# Mutational analysis of a minibinder against a streptococcal GNAT acetyltransferase

The target is a GNAT-family acetyltransferase from Streptococcus.

Target sequence: MEIIRTNVLTDEELLAANVLIKVVQAFDQTHRTPYLSNQLNFDVDMPAFFLGYDEGKLVALLTVYADCQEAELAILVHPNHRRKGYAKALWREFDEIRRDYQLRPIIMTEKCFFRQKS

Starting binder sequence: NFFFDPFSSGFDFRLPPTDDSVSLEGSGSDSLSSSEQEELERLLSVIFLSDDSEEVEKKYEELKEFLKKISEFTGFKGLLNLAEQFV

Modelled complex:
């Protein structure tokens, strides 16, 4: 998996990220949407987006929302590309940025109900 | 359901390297004893921190069994989805 880190998403990256988000939300039956803009981050030059590519396809995404040093993270891996260490790879890339910017990362989990059994 | 809030007080889930433990708050049937909370934190610490994929897979299976024992999965589905992505 190739990893690109950036402080701002291009239009192409934004489109790919939205596709990945919809696939993950549908598979996991979740509704949380990562924040895909750096405009509210305390440092707009900070790398806030970590994009994982497998053969040119965006398959993993880590986003950082940090209006202060407490950083809210979203981590998404395409359902067909899980169990390959991709989330951990993005986390390791983020950890370098976390140290440089002295971030305290926070991940919130979505509370879900088992109403989706068919 | 939780909505995204940068200053949320619903679950205070911290990942290394800022915190060596994971804290989980619940109410009613979601409340954890001290020993249950310690076990959850131990399992999650291995899943998030270990570079040994076999160890991570084993601890993820243990996490699934642990959560079945202490809950009906209604309060922990998001946690399982997150942990699965680190397997």
């Amino acid at each position: 998996m190739e990893i690109i880190r950036t402080n701002v998403l291009t239009d192409e990256e934004l489109l790919a990220a939205n596709v990945l988000i919809k696939v993950v939300q549908a598979f996991d039956q979740t509704h949380r949407t990562p924040y895909l803009s750096n405009q509210l981050n305390f440092d707009v030059d900070m790398p806030a987006f970590f994009l994982g590519y497998d053969e040119g396809k965006l398959v993993a995404l880590l986003t950082v929302y940090a209006d202060c040093q407490e950083a809210e993270l979203a981590i998404l891996v395409h359902p067909n590309h899980r169990r390959k260490g991709y989330a951990k790879a993005l986390w390791r890339e983020f950890d370098e940025i976390r140290r440089d910017y002295q971030l305290r990362p926070i991940i919130m989990t979505e509370k879900c109900f088992f109403r989706q059994k068919s | 359901n939780f909505f995204f809030d940068p200053f949320s007080s619903g679950f205070d889930f911290r990942l290394p390297p800022t915190d060596d433990s994971v804290s989980l708050e619940g109410s009613g049937s979601d409340s954890l004893s001290s020993s249950e909370q310690e076990e959850l934190e131990r399992l999650l610490s291995v899943i998030f921190l270990s570079d040994d994929s076999e160890e991570v897979e084993k601890k993820y299976e243990e996490l699934k069994e642990f959560l079945k024992k202490i809950s009906e999965f209604t309060g922990f589905k998001g946690l399982l989805n997150l942990a699965e992505q680190f397997v």

All structures and binding effects described here are computed predictions, not measurements.

## 1. L82K

L82K ranks worse than the starting design, which remains the reference, the best design so far. Binder L82, in helix 4, rests against target I107 and T109, whereas the lysine mutant cannot be placed reliably. A charged amine probably suits this largely nonpolar patch poorly.

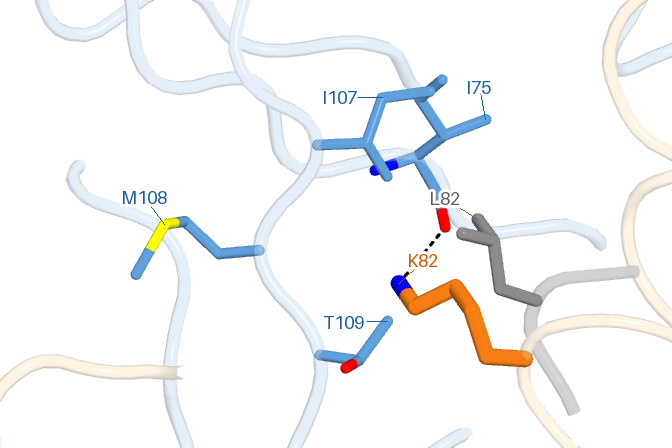
L82K beside target I107 and T109, with the old side chain gray, the new one orange and target residues blue. Dashes in these pictures mark polar contacts in a single prediction; a bond that most other predictions lack is treated as absent in the text.

## 2. T18D/F48E/T74W

T18D/F48E/T74W is computed to be unfavorable. In the reference, loop residue T18 grazes target R98, F48 in helix 2 grazes target K88, and loop residue T74 lies against target F114. Although both new acids could in principle pair with those basic residues, the mutant's placement is uncertain, and no single cause can be assigned.

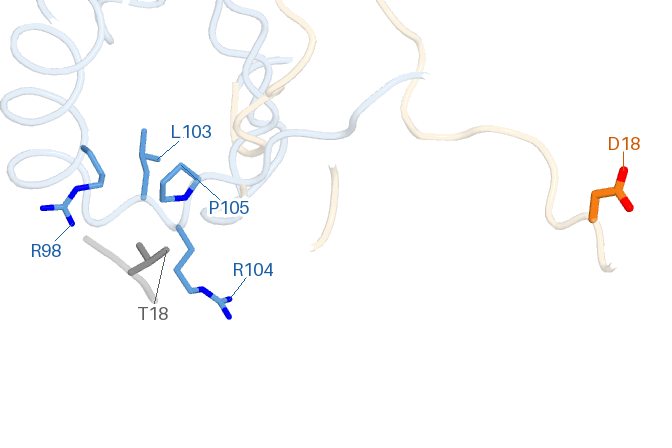
T18D near target R98 and P105, with the mutant overlaid on the reference pose.

## 3. F11Y/F86S

F11Y/F86S is predicted to be damaging, and the modelled complex becomes unreliable. Binder F11, in a loop, only brushes target T109, but F86 in helix 4 sits among target I75, A87, K88 and W91. Small, polar serine would leave that space unfilled, a plausible cause that cannot be separated from F11Y.

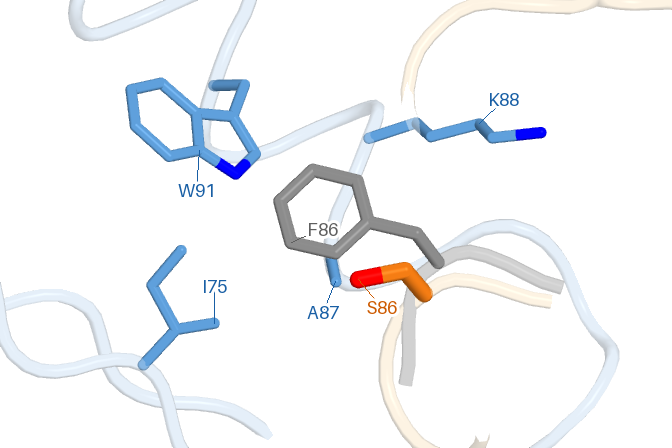
F86S among target I75, A87, K88 and W91.

## 4. G10L/F11N/F48S

The mutant G10L/F11N/F48S ranks worse and has no well-defined binding mode. Binder loop residue G10 makes no lasting contact, and both phenylalanines meet the target only lightly, so contacts explain little. Losing two aromatic rings and a flexible glycine may disturb the binder itself.

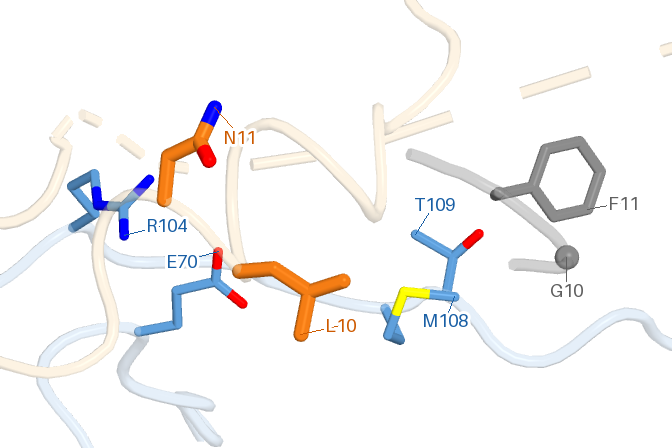
G10L/F11N near target M108 and T109, with the mutant overlaid on the reference pose.

## 5. F48R/F73V/L82I

F48R/F73V/L82I is computed to be unfavorable, with no dependable placement on the target. Arginine would bring a like charge near target K88, and β-branched isoleucine may fit target I107 and T109 less well than leucine. Binder loop residue F73 has no persistent target contact to lose. The individual effects remain unresolved.

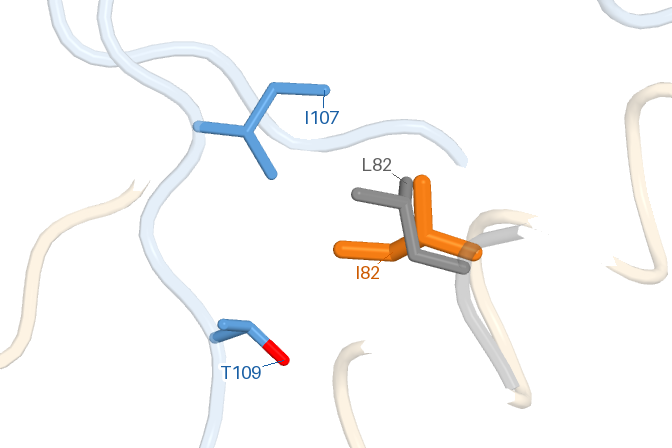
L82I beside target I107 and T109.

## 6. L49Y/K68E

L49Y/K68E ranks better and becomes the reference. In binder helix 2, position 49 trades a glancing contact with target R92 for one with W91, while position 68 in helix 3 stays unengaged. The binder shifts, and its F11 and L15 gain backbone hydrogen bonds to target T109 and P105, respectively. This strand-like pairing may explain the gain, but neither mutation can be credited alone.

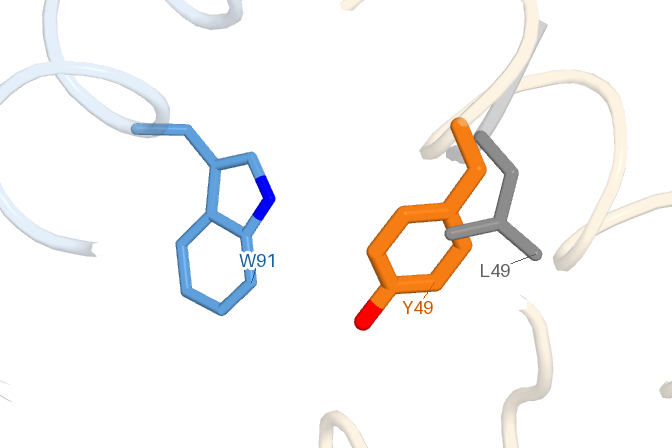
L49Y beside target W91.

## 7. F4L/Y60F/K77Y

F4L/Y60F/K77Y is predicted to be advantageous and is carried forward. In helix 4, K77 only skims target D28 and Q29, whereas Y77 lies against target C112, F113, F114 and R115, a loop whose aromatic residues should suit a ring. Binder loop residue 4 now grazes target F113, and position 60 in helix 3 stays against target R83.

The binder also moves. Its F13 replaces F11 in backbone pairing with target T109, L15 pairs with target I107, and P17 reaches target W91, while D12 leaves target M108. The tyrosine is a likely contributor, though it is not tested alone.

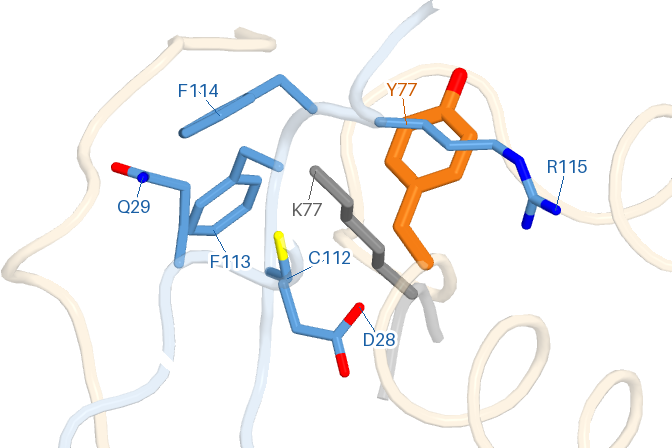
K77Y with target D28, Q29 and C112 to R115.

## 8. P17F

P17F is computed to be favorable, giving a new reference. In the loop after binder strand 1, proline contacts target W91 and P105. Phenylalanine keeps both, reaches target I107 and adds a backbone hydrogen bond with P105. The larger ring probably fills this hydrophobic site better, and replacing proline supplies a backbone NH that could extend the strand pairing.

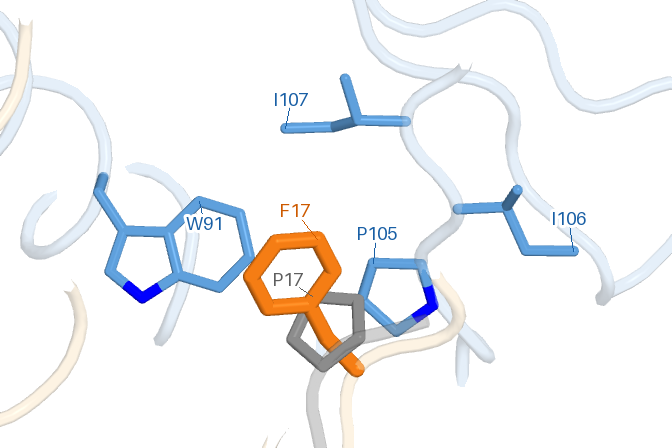
P17F beside target W91, P105 and I107.

## 9. G10K/F17H

G10K/F17H ranks far worse. Both binder loop positions disengage: G10's backbone bond to target K111 disappears, as do F17's contacts with target W91, P105 and I107. The binder shifts and D12 loses its pairing with target T109, which a new salt bridge from D20 to target R98 evidently cannot offset. Histidine may be too polar for the site, although G10K could also be responsible.

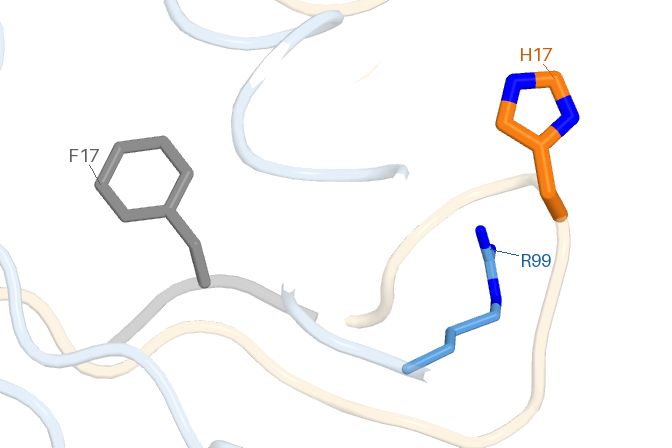
F17H with target R99, with the reference binder overlaid on the mutant's pose.

## 10. R14E/L15H

R14E/L15H is predicted to be severely damaging and leaves no trustworthy complex. In binder strand 1, R14 forms a salt bridge with target E70 and rests on I106, while L15 pairs with the backbone of target I107. Glutamate would turn attraction into repulsion, and histidine would put a polar ring beside a hydrophobic surface. Either could unsettle the strand.

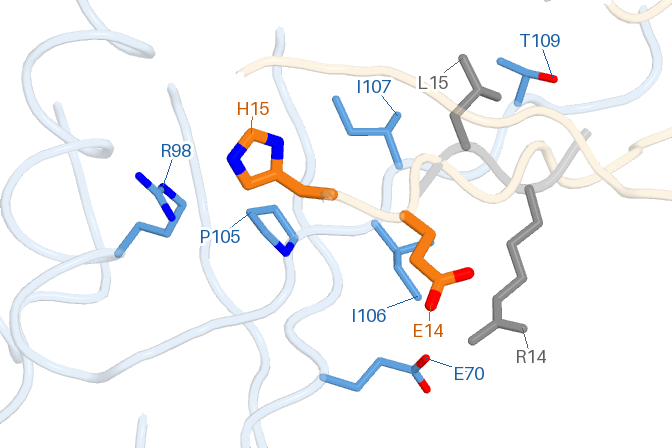
R14E/L15H near target E70, I106 and I107, with the mutant overlaid on the reference pose.

## 11. F3K/Y77A

F3K/Y77A is computed to be unfavorable. Binder loop residue 3, previously unengaged, now brushes target F114 and R115. Alanine at 77 only skims target C112 and F113, where tyrosine sits firmly against C112, and binder E57 loses its salt bridge to target R83. This fits a need for bulk at 77, though F3K may contribute.

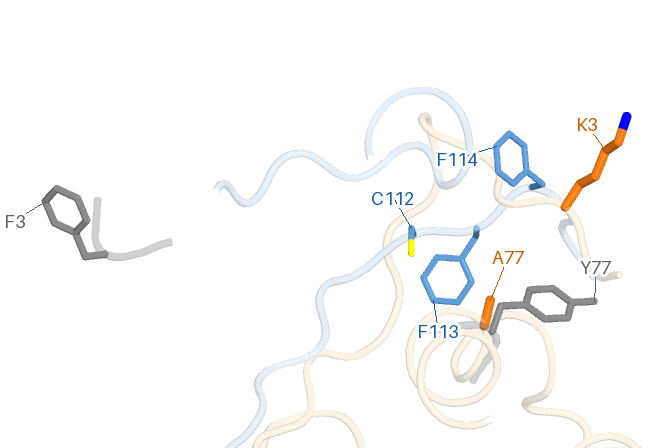
F3K/Y77A near target C112, F113 and F114, with the reference binder overlaid on the mutant's pose.

## 12. R14I/F86L

R14I/F86L is predicted to be tolerated, ranking about level with the reference, which is retained. I14 gives up the salt bridge to target E70 but rests on target M108, and L86 keeps only target A87 from the ring's contacts. The binder shifts so that its F48 engages target K88, W91 and I107, perhaps compensating. Neither the arginine nor the ring appears indispensable.

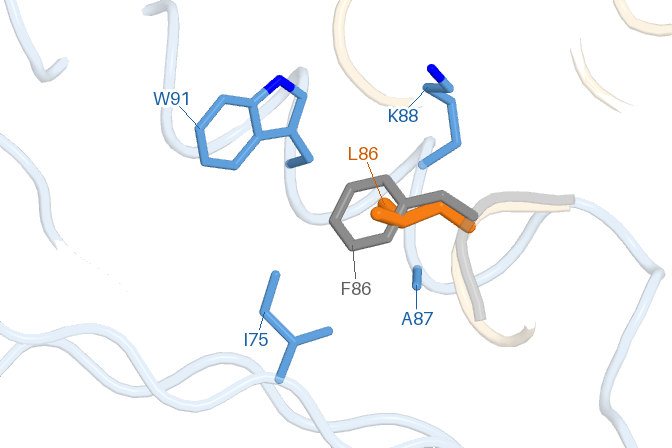
F86L among target I75, A87, K88 and W91.

## 13. F11V

F11V leaves the ranking essentially unchanged and is not adopted. Valine preserves the binder loop's contact with target M108 and adds R32, suggesting that a smaller hydrophobic side chain suffices here.

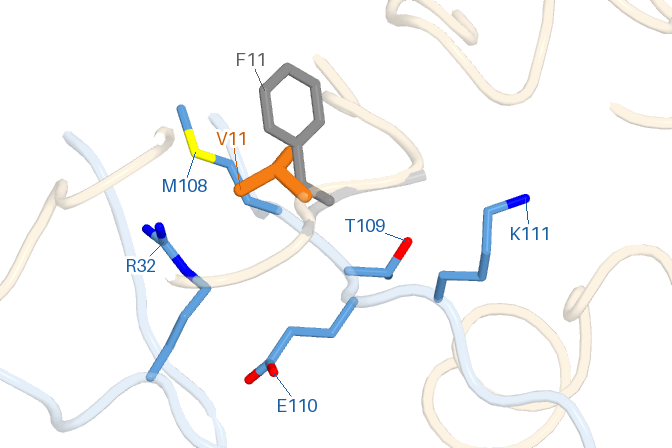
F11V beside target R32 and M108.

## 14. F11L/D12N/R14D

F11L/D12N/R14D ranks far worse, and its position on the target is uncertain. In the reference, D12 of strand 1 pairs with target T109 and lies against K111, so asparagine removes a negative charge beside a lysine. Aspartate at 14 would face target E70. Since V11 and I14 are tolerated, the charge changes are the likelier causes.

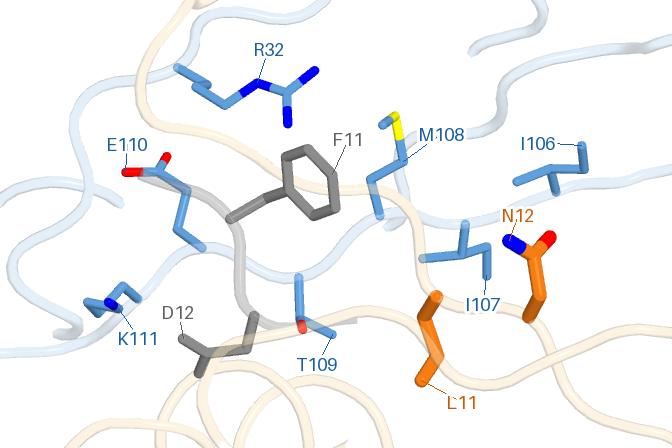
F11L/D12N near target M108, T109 and K111, with the mutant overlaid on the reference pose.

## 15. Q85M/F86M

Q85M/F86M is predicted to be advantageous and becomes the reference. In helix 4, position 85 exchanges a hydrogen bond to the backbone of target V77 for packing against L76 and V77. M86 retains target A87, K88 and W91 but loses I75. Binder F48 gains backbone hydrogen bonds to target K88 and W91, and D12 adds a hydrogen bond to target T109. Flexible, nonpolar methionines may let the binder settle more closely, though their separate contributions are unknown.

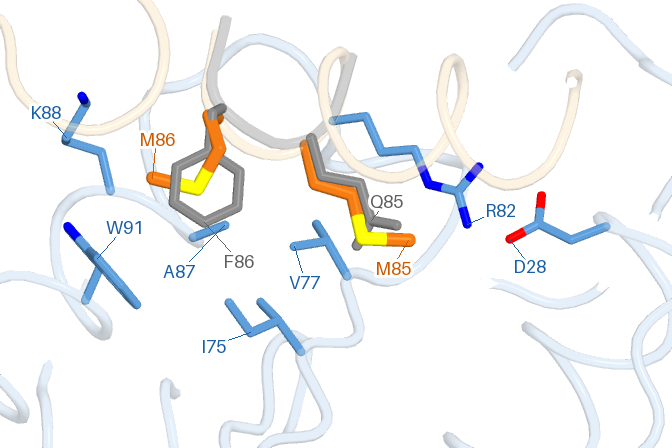
Q85M/F86M near target V77, A87, K88 and W91.

## 16. F13M

F13M is computed to be strongly unfavorable. This strand 1 position keeps its backbone pairing with target T109 but loses another hydrogen bond to that residue. Nearby, binder G10 releases target K111 and F11 leaves target R32 and M108, although D12 picks up those two. Because F13 contacts the target through its backbone, the ring probably acts indirectly, holding this segment in shape.

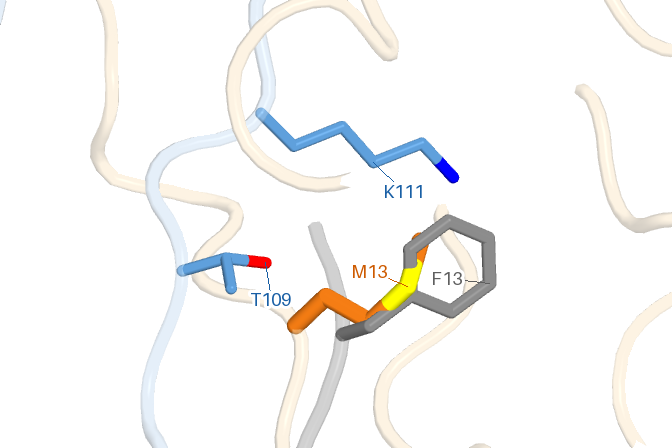
F13M near target T109 and K111.

## 17. F11Y/F13T/D51E

F11Y/F13T/D51E ranks far worse. Y11 exchanges packing against target R32, M108, T109 and E110 for a backbone bond to K111, which binder G10 loses. T13 keeps only its backbone pairing with target T109, and binder D12 loses its bonds to that residue. In the loop after helix 2, position 51 no longer forms a salt bridge with target R92. The resemblance to F13M implicates the missing ring, without excluding the other mutations.

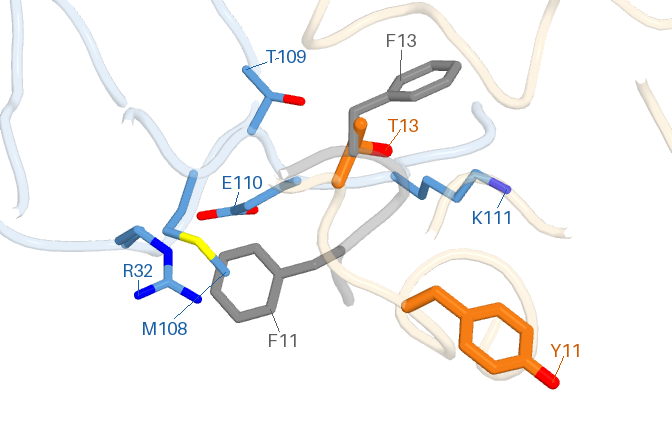
F11Y/F13T near target R32 and M108 to K111.

## The final design and the target's preferences

The best design is mutant 15, which carries F4L/P17F/L49Y/Y60F/K68E/K77Y/Q85M/F86M. It ranks far better than the start, and its interface is predicted with confidence.

Final binder sequence: NFFLDPFSSGFDFRLPFTDDSVSLEGSGSDSLSSSEQEELERLLSVIFYSDDSEEVEKKFEELKEFLEKISEFTGFYGLLNLAEMMV

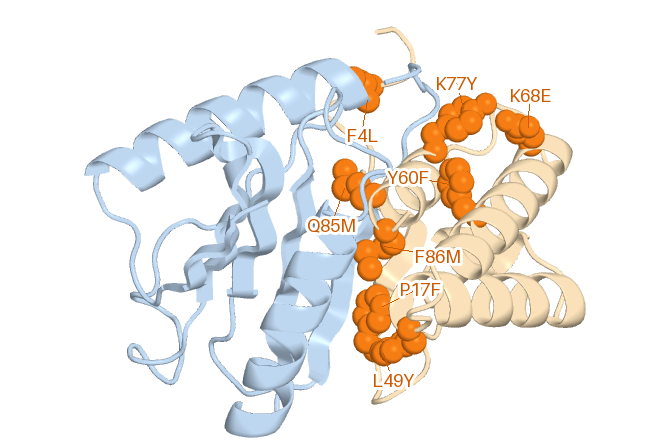
The final complex, with the target pale blue, the binder pale orange and side chains that differ from the start as orange spheres.

The predictions favor a binder whose residues 10 to 17 pair, backbone to backbone, along target P105 to K111. Within this segment they favor phenylalanine at 13, apparently for support, and at 17, against target W91, P105 and I107. Position 11 accepts phenylalanine or valine, and position 14 arginine or, alongside F86L, isoleucine.

In binder helix 4, the preferred residues are tyrosine at 77 against target C112 to R115, leucine at 82 against target I107 and T109, and methionines at 85 and 86. Binder F48 and Y49 add aromatic packing on target W91. Acidic residues complement the target's basic ones, with binder D19 meeting R98, D51 meeting R92, and E57, E61 and E84 meeting R83.

The predictions argue against a charge at binder position 82 and against replacing F13. With less certainty, because these mutations occur only in combination, they also disfavor acids at 14 near target E70, histidine at 15 or 17, very small side chains at 77 or 86, and the replacement of G10 or F48.